# Engineering a Minibinder Against ClpS

The target was ClpS from Clostridiaceae, an adapter protein that delivers substrates to the ATP-dependent Clp protease. Its site comprised an extended segment near the N terminus and a nearby helical face.

Target sequence: MTQKTVLKQKPQLKIKPPSMYKVIIHNDDYTTMEFVVEVLIKIFEKSAVEATKIMYDVHRRGIGVAGVYVYDIAATKIMQAVKMAESSGFPLKFSMEEE

Starting minibinder, 83 residues: GEMKVKISDSNGVKLNATLEKKKDGKYYFNVTDQDGDTFVLIFEKEDNNNYLFWSPTIYEKHKDELSEEILDKFMDAIIEFEQ

The predicted pose of the binder on its target:
Amino acid sequence: MTQKTVLKQKPQLKIKPPSMYKVIIHNDDYTTMEFVVEVLIKIFEKSAVEATKIMYDVHRRGIGVAGVYVYDIAATKIMQAVKMAESSGFPLKFSMEEE
Amino acid sequence: GEMKVKISDSNGVKLNATLEKKKDGKYYFNVTDQDGDTFVLIFEKEDNNNYLFWSPTIYEKHKDELSEEILDKFMDAIIEFEQ
């Protein structure tokens, strides 16, 4: 039986303040350049000019920085971007790393 | 594995989530609310009575649907997942 059902206390939930994380977008042979720009605009809130520059970085260098966010925002944006890619049939991959 | 979970409270909030434990040892819920909005809640379990919550920014954005009752049920789902 969990401690949640005993007497007096709910589980203690301690908030862990996160560091800043870079979201990395990875090149692949199947995802179109137009889709990469669309994701960067819609999910990562880039301007069309900035999204295009990042897309060319991804194409030419294999990776690009989609943005820098606190941990939980980065995780949420990656999940949303992955779902959008899967719905469109693309294998687009993201990672994040502490800045 | 993943575990699908439906979470609701006494105020009529209903959330659908998919729970996954990732390699960092944390529990990730991919949540979809009644309006179709999606977000991730991240928990780290220290023991059955103590959790670290890694999603304070998401919590503030979705506060109206993330009552104490709702958060307790997410932690209950982690306990169920481990059995």

In the starting model, binder strand 5 paired with the backbone of target Gln12, Lys14 and Lys16. Binder strands 3 and 4 and helix 1 met the target helix around Tyr71, Asp72, Thr76 and Met79. All structures and effects on binding were computational predictions, not measurements.

## Contacts on the target strand and helix

The first trial made L71Y in binder helix 2, and the modeled complex was greatly destabilized relative to the start. Binder Leu71 had only grazed target Leu13, yet the tyrosine variant could not be placed reliably. The larger ring may have disrupted packing within the binder.

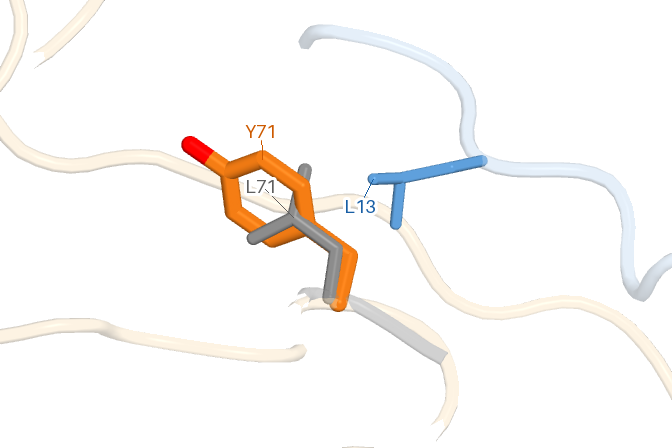
L71Y is overlaid on the earlier pose near target Leu13, with the old side chain gray, the new one orange and the target blue. Dashes in these pictures mark polar contacts in a single prediction; only those that persist from model to model count as bonds in the text.

The next trial combined F39D/L52K, and the predicted effect on binding was strongly unfavorable. Binder Phe39 had lightly touched target Thr76 and Met79, while binder Leu52 had rested against target Lys14. No dependable binding mode remained. Charge at a possibly buried position, or repulsion between lysines, could have been responsible.

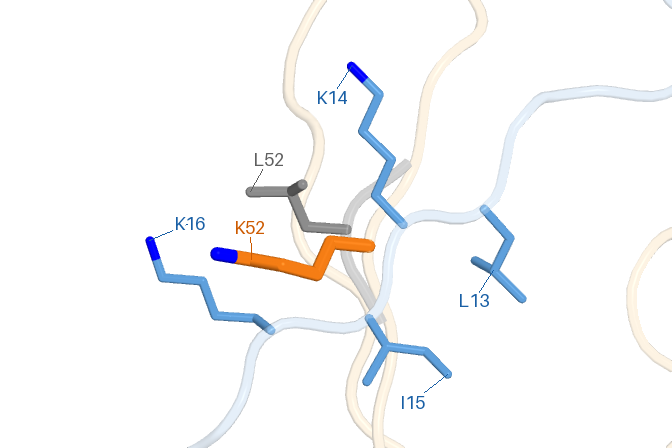
L52K is overlaid on the earlier pose beside target Leu13, Lys14, Ile15 and Lys16.

Against this target, F39L was also computed to be highly unfavorable. Leucine kept the position hydrophobic, but the binder's placement became uncertain. The phenylalanine's marginal target contacts did not explain this; its ring perhaps supported strand 4 from within the binder.

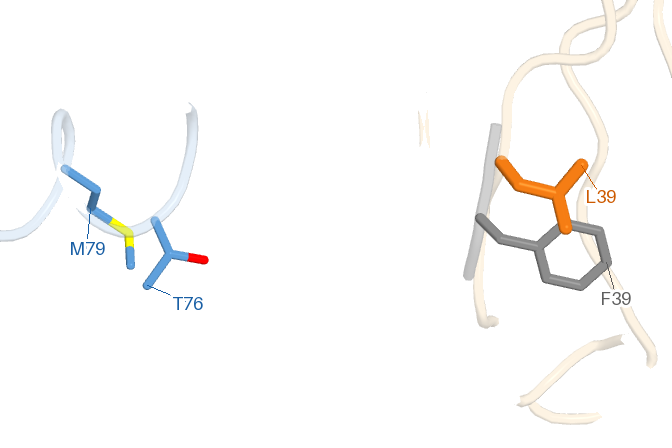
F39L is shown near target Thr76 and Met79.

When T57L was modeled, the complex was severely destabilized. In binder helix 1, Thr57 had packed against target Val70 and Ile73 and hydrogen-bonded to target Asp72 through both backbone and side chain. Leucine gave no credible arrangement, plausibly because it added bulk and offered the carboxylate no hydroxyl.

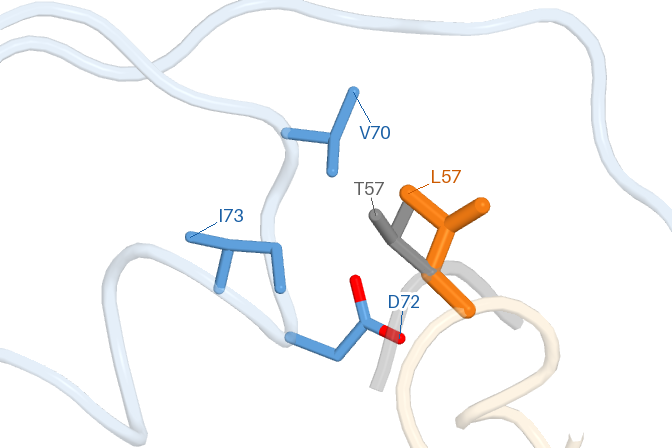
T57L is shown with target Val70, Asp72 and Ile73.

The predicted effect of V40M, in binder strand 4, was essentially null. Like valine, methionine lay against target Ala75, Thr76 and Met79 and kept the backbone hydrogen bond to Thr76. The patch apparently accepted a longer hydrophobic side chain without rewarding it, and valine was retained.

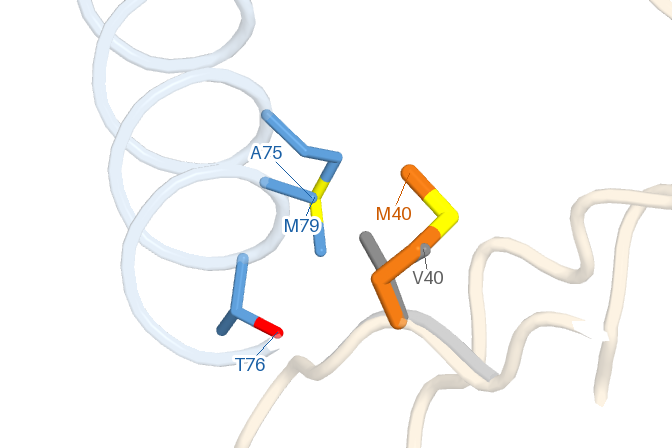
V40M is shown against target Ala75, Thr76 and Met79.

E46R, farther along strand 4, was computed to be strongly unfavorable. Binder Glu46 had been just within reach of target Lys14, and with arginine the complex had no well-defined geometry. Reversing the charge may have introduced repulsion from this lysine-rich segment.

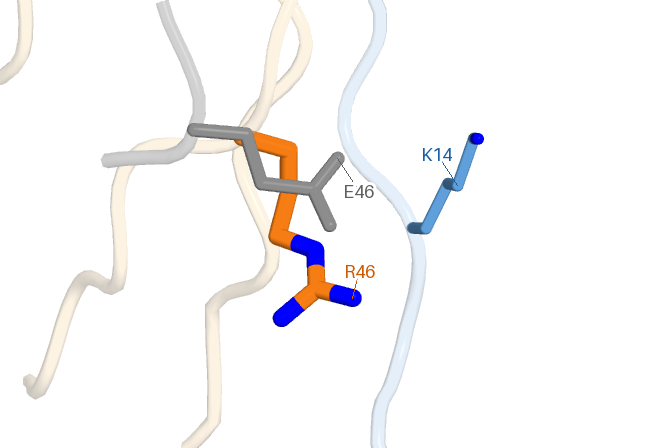
E46R is overlaid on the earlier pose near target Lys14.

When N30E was modeled in binder strand 3, the complex was stabilized. Glutamate preserved the asparagine's packing against target Met79 and added a salt bridge to target Lys83, the likely source of the gain. This variant replaced the start as the best design so far.

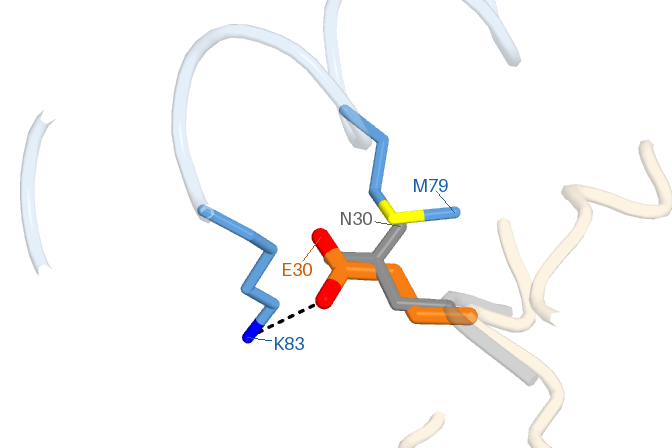
N30E is shown with target Met79 and Lys83.

## The binder's sheet and adjoining residues

With Glu30 carried forward, the next trial made F43I, whose predicted effect on binding was very unfavorable. Phe43 in binder strand 4 had packed against target Leu13, and the variant could not be positioned with confidence. The shorter, branched isoleucine probably failed to fill the ring's space.

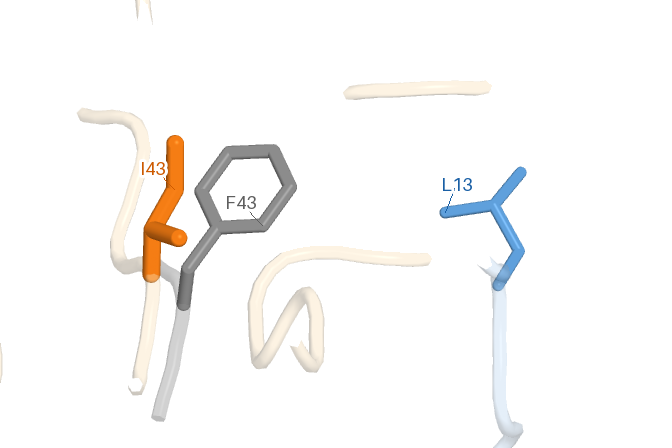
F43I is shown beside target Leu13.

The pair L52I/L71A was computed to be highly unfavorable. In the best design so far, binder Leu52 contacted target Lys14 and binder Leu71 packed against target Leu13. The variant lacked a reliable binding mode, which could have reflected altered branching, a cavity left by alanine, or both.

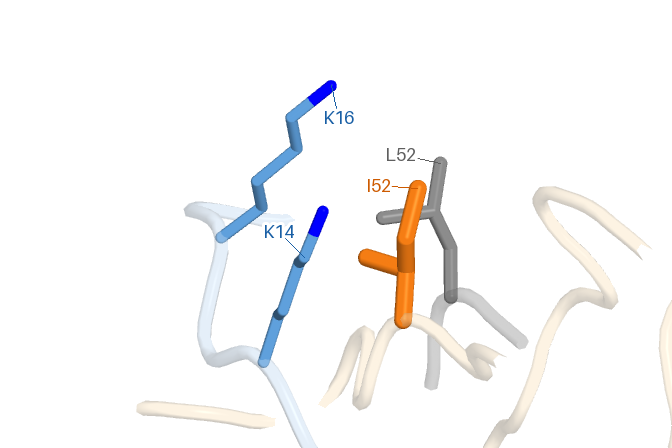
L52I is shown with target Lys14 and Lys16.

Modeling V40S/I58Y greatly destabilized the complex. Binder Val40 had covered target Ala75, Thr76 and Met79, while binder Ile58 had fitted against target Asp72, Ile73 and Thr76, with a backbone hydrogen bond to Asp72. No trustworthy placement emerged. Serine may have given up nonpolar packing and tyrosine may have crowded the helix, but their effects were not separated.

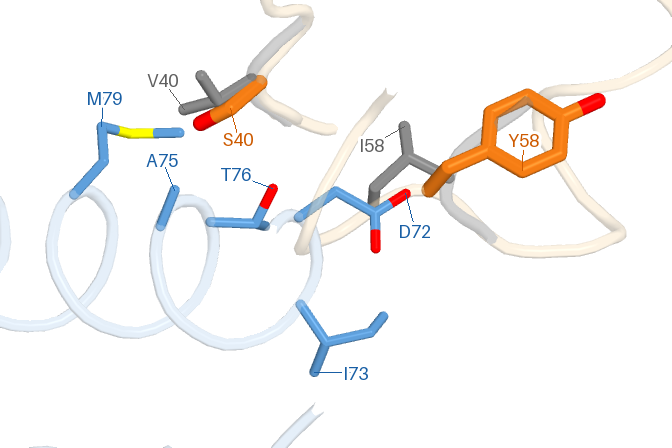
V40S/I58Y is overlaid on the earlier pose with target Asp72, Ile73, Ala75, Thr76 and Met79.

For F39H/V40M, the predicted effect was strongly unfavorable. The contacts of both positions around target Thr76 and Met79 could no longer be assigned. Because V40M alone had been tolerated in the starting design, the polar histidine was the likelier cause.

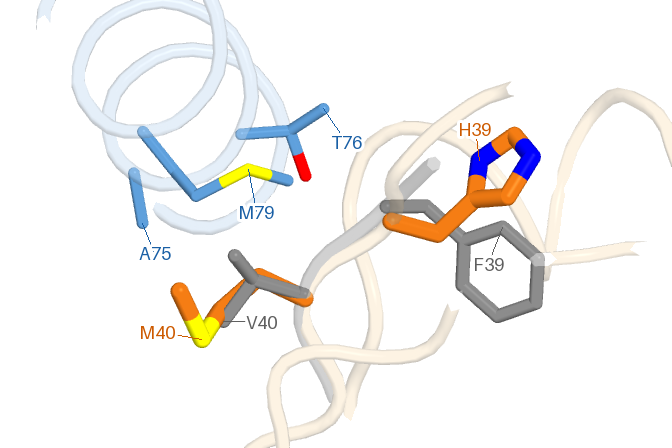
F39H/V40M is overlaid on the earlier pose near target Ala75, Thr76 and Met79.

S55N, in the loop before binder helix 1, was predicted to weaken binding sharply. Serine had sat against target Asp72, whereas asparagine left the binder's position unresolved. This turn may have had room only for a small side chain.

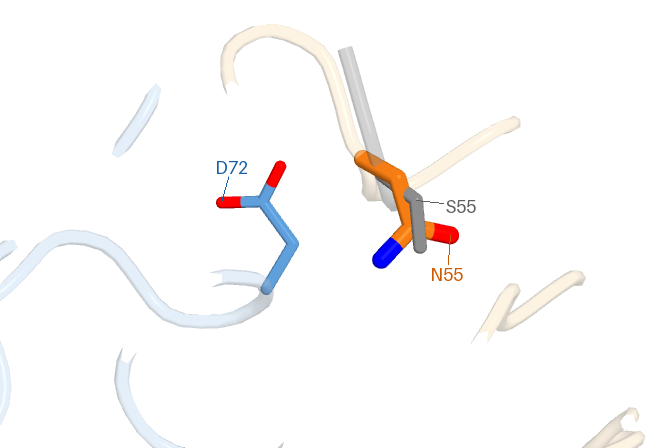
S55N is shown beside target Asp72.

## The paired strand and its surroundings

When Y51W/D72E was modeled, the complex was stabilized. Binder Trp51 kept the backbone hydrogen bonds to target Gln12 and Lys14 but packed against target Leu13, where tyrosine had contacted Pro11. Binder residue 72 exchanged a salt bridge with target Lys10 for packing against Pro11. Elsewhere, binder Leu52 gained contact with target Lys16, and binder Glu46 lost a salt bridge to target Lys14. Better packing may have outweighed the lost charge pairs, although neither mutation could be credited alone. Both joined N30E in the best design so far.

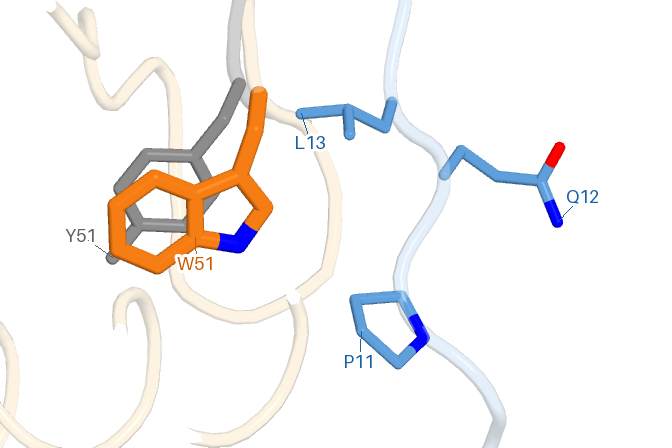
Y51W is shown with target Pro11, Gln12 and Leu13.

F39H was then tried alone, and its predicted effect was highly unfavorable. The light contact with target Thr76 and Met79 gave way to an uncertain complex. Together with the leucine and aspartate variants, this suggested that binder position 39 needed a large nonpolar ring, perhaps to support the fold.

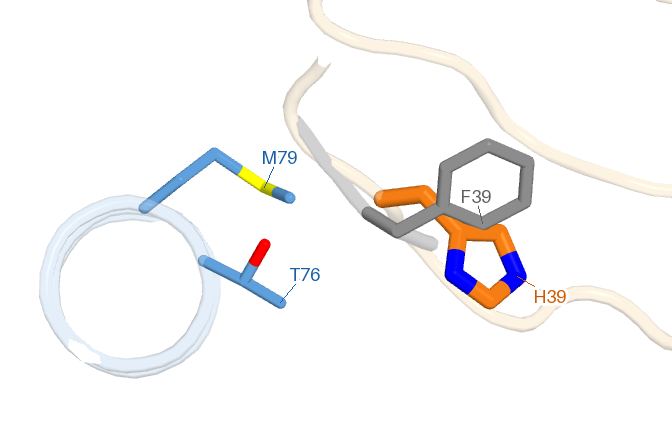
F39H is overlaid on the earlier pose near target Thr76 and Met79.

W51N/W54D was computed to be strongly unfavorable toward the target. Binder Trp51 had covered target Leu13, and binder Trp54 had lain against target Lys16 and Tyr71. With small polar residues at both positions, no convincing binding mode remained, probably because so much packing surface had been removed.

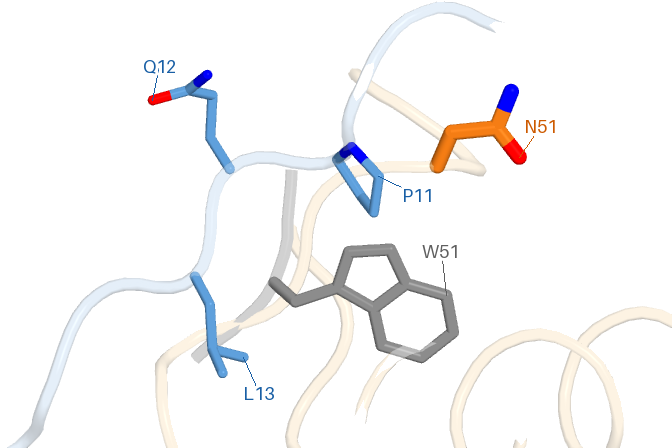
W51N is overlaid on the earlier pose with target Pro11, Gln12 and Leu13.

When F53I was modeled in strand 5, the complex was greatly destabilized. Binder Phe53 had packed against target Leu13 and Ile15 and paired with the backbone of Lys14 and Lys16. Isoleucine instead met target Pro11 and Leu13 and paired with Gln12 and Lys14, a slip of two residues. Binder Trp51 gained contact with target Pro11, binder Glu72 lost it, and binder Leu52 left target Lys16. The ring therefore appeared to hold the strands in register.

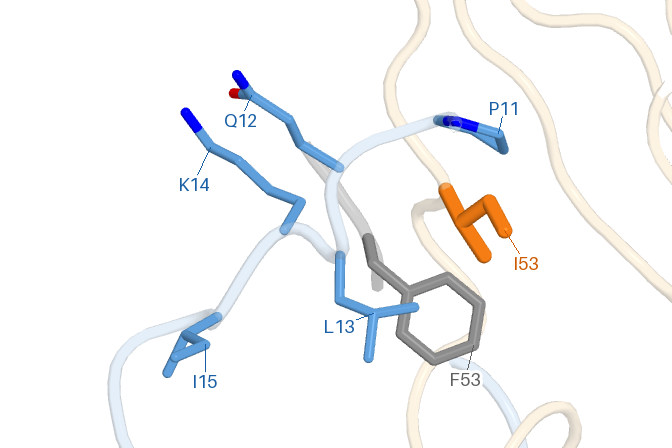
F53I is shown along target Pro11, Gln12, Leu13, Lys14 and Ile15.

The predicted effect of W51Y/L52E was very unfavorable. Binder Tyr51 kept its backbone bond to target Gln12 but lost the bond to Lys14 and the packing against Leu13. Binder Glu52 touched target Lys14 without reaching Lys16, and binder Glu72 lost target Pro11. Despite the nearby lysines, the new glutamate formed no salt bridge. Leucine may have better suited their aliphatic stems, though the reversion at position 51 could also have contributed.

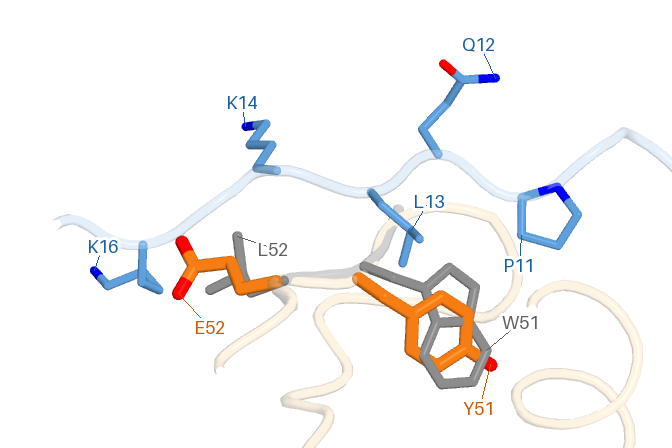
W51Y/L52E is shown with target Pro11, Gln12, Leu13, Lys14 and Lys16.

K61A, in binder helix 1, was computed to be favorable and was kept. Lysine had only brushed target Ile73, and alanine made no persistent target contact, so the contacts did not explain the gain. Alanine's preference for helices was one possible contribution.

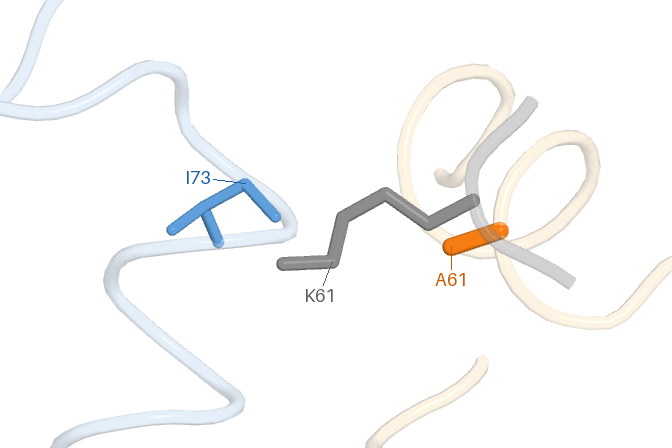
K61A is shown near target Ile73.

## The interface as a whole

The best design overall carried N30E/Y51W/K61A/D72E. It had a confidently modeled interface and was predicted to bind far better than the start.

Final sequence: GEMKVKISDSNGVKLNATLEKKKDGKYYFEVTDQDGDTFVLIFEKEDNNNWLFWSPTIYEAHKDELSEEILEKFMDAIIEFEQ

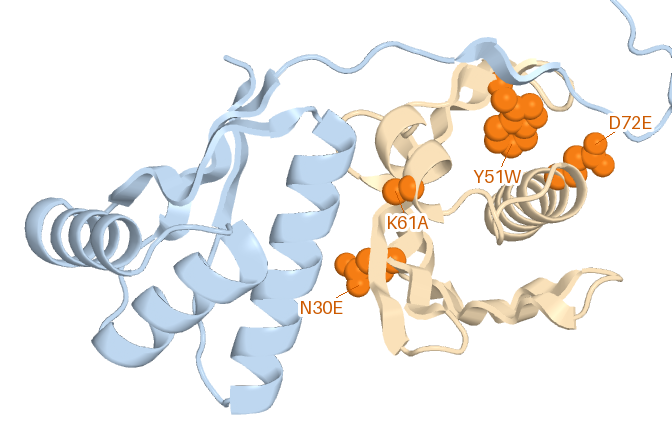
The final complex is shown with the target pale blue, the binder pale orange and the side chains that differ from the start as orange spheres.

Along the target's extended segment, the predictions favored backbone pairing supported by large hydrophobic side chains. Binder Phe43, Trp51, Phe53 and Met75 gathered around target Leu13, while binder Leu52 and Trp54 lay against target lysines. Binder Glu72 met target Pro11, and binder Glu68 formed a salt bridge with target Lys10.

On the helical face, the predictions favored a small Ser55, a hydrogen-bonding Thr57 and an aliphatic Ile58 in the binder, all around target Asp72. They also favored valine or methionine at binder position 40 and an acidic residue at position 30, opposite target Lys83. Where target contact was slight or absent, they preferred phenylalanine at binder position 39 and alanine at 61.

The binder changes to avoid, by these predictions, were replacing the phenylalanines at 39, 43 or 53, enlarging Ser55 or Leu71, exchanging the Thr57 hydroxyl for nonpolar bulk, and bringing positive charge toward target Lys14.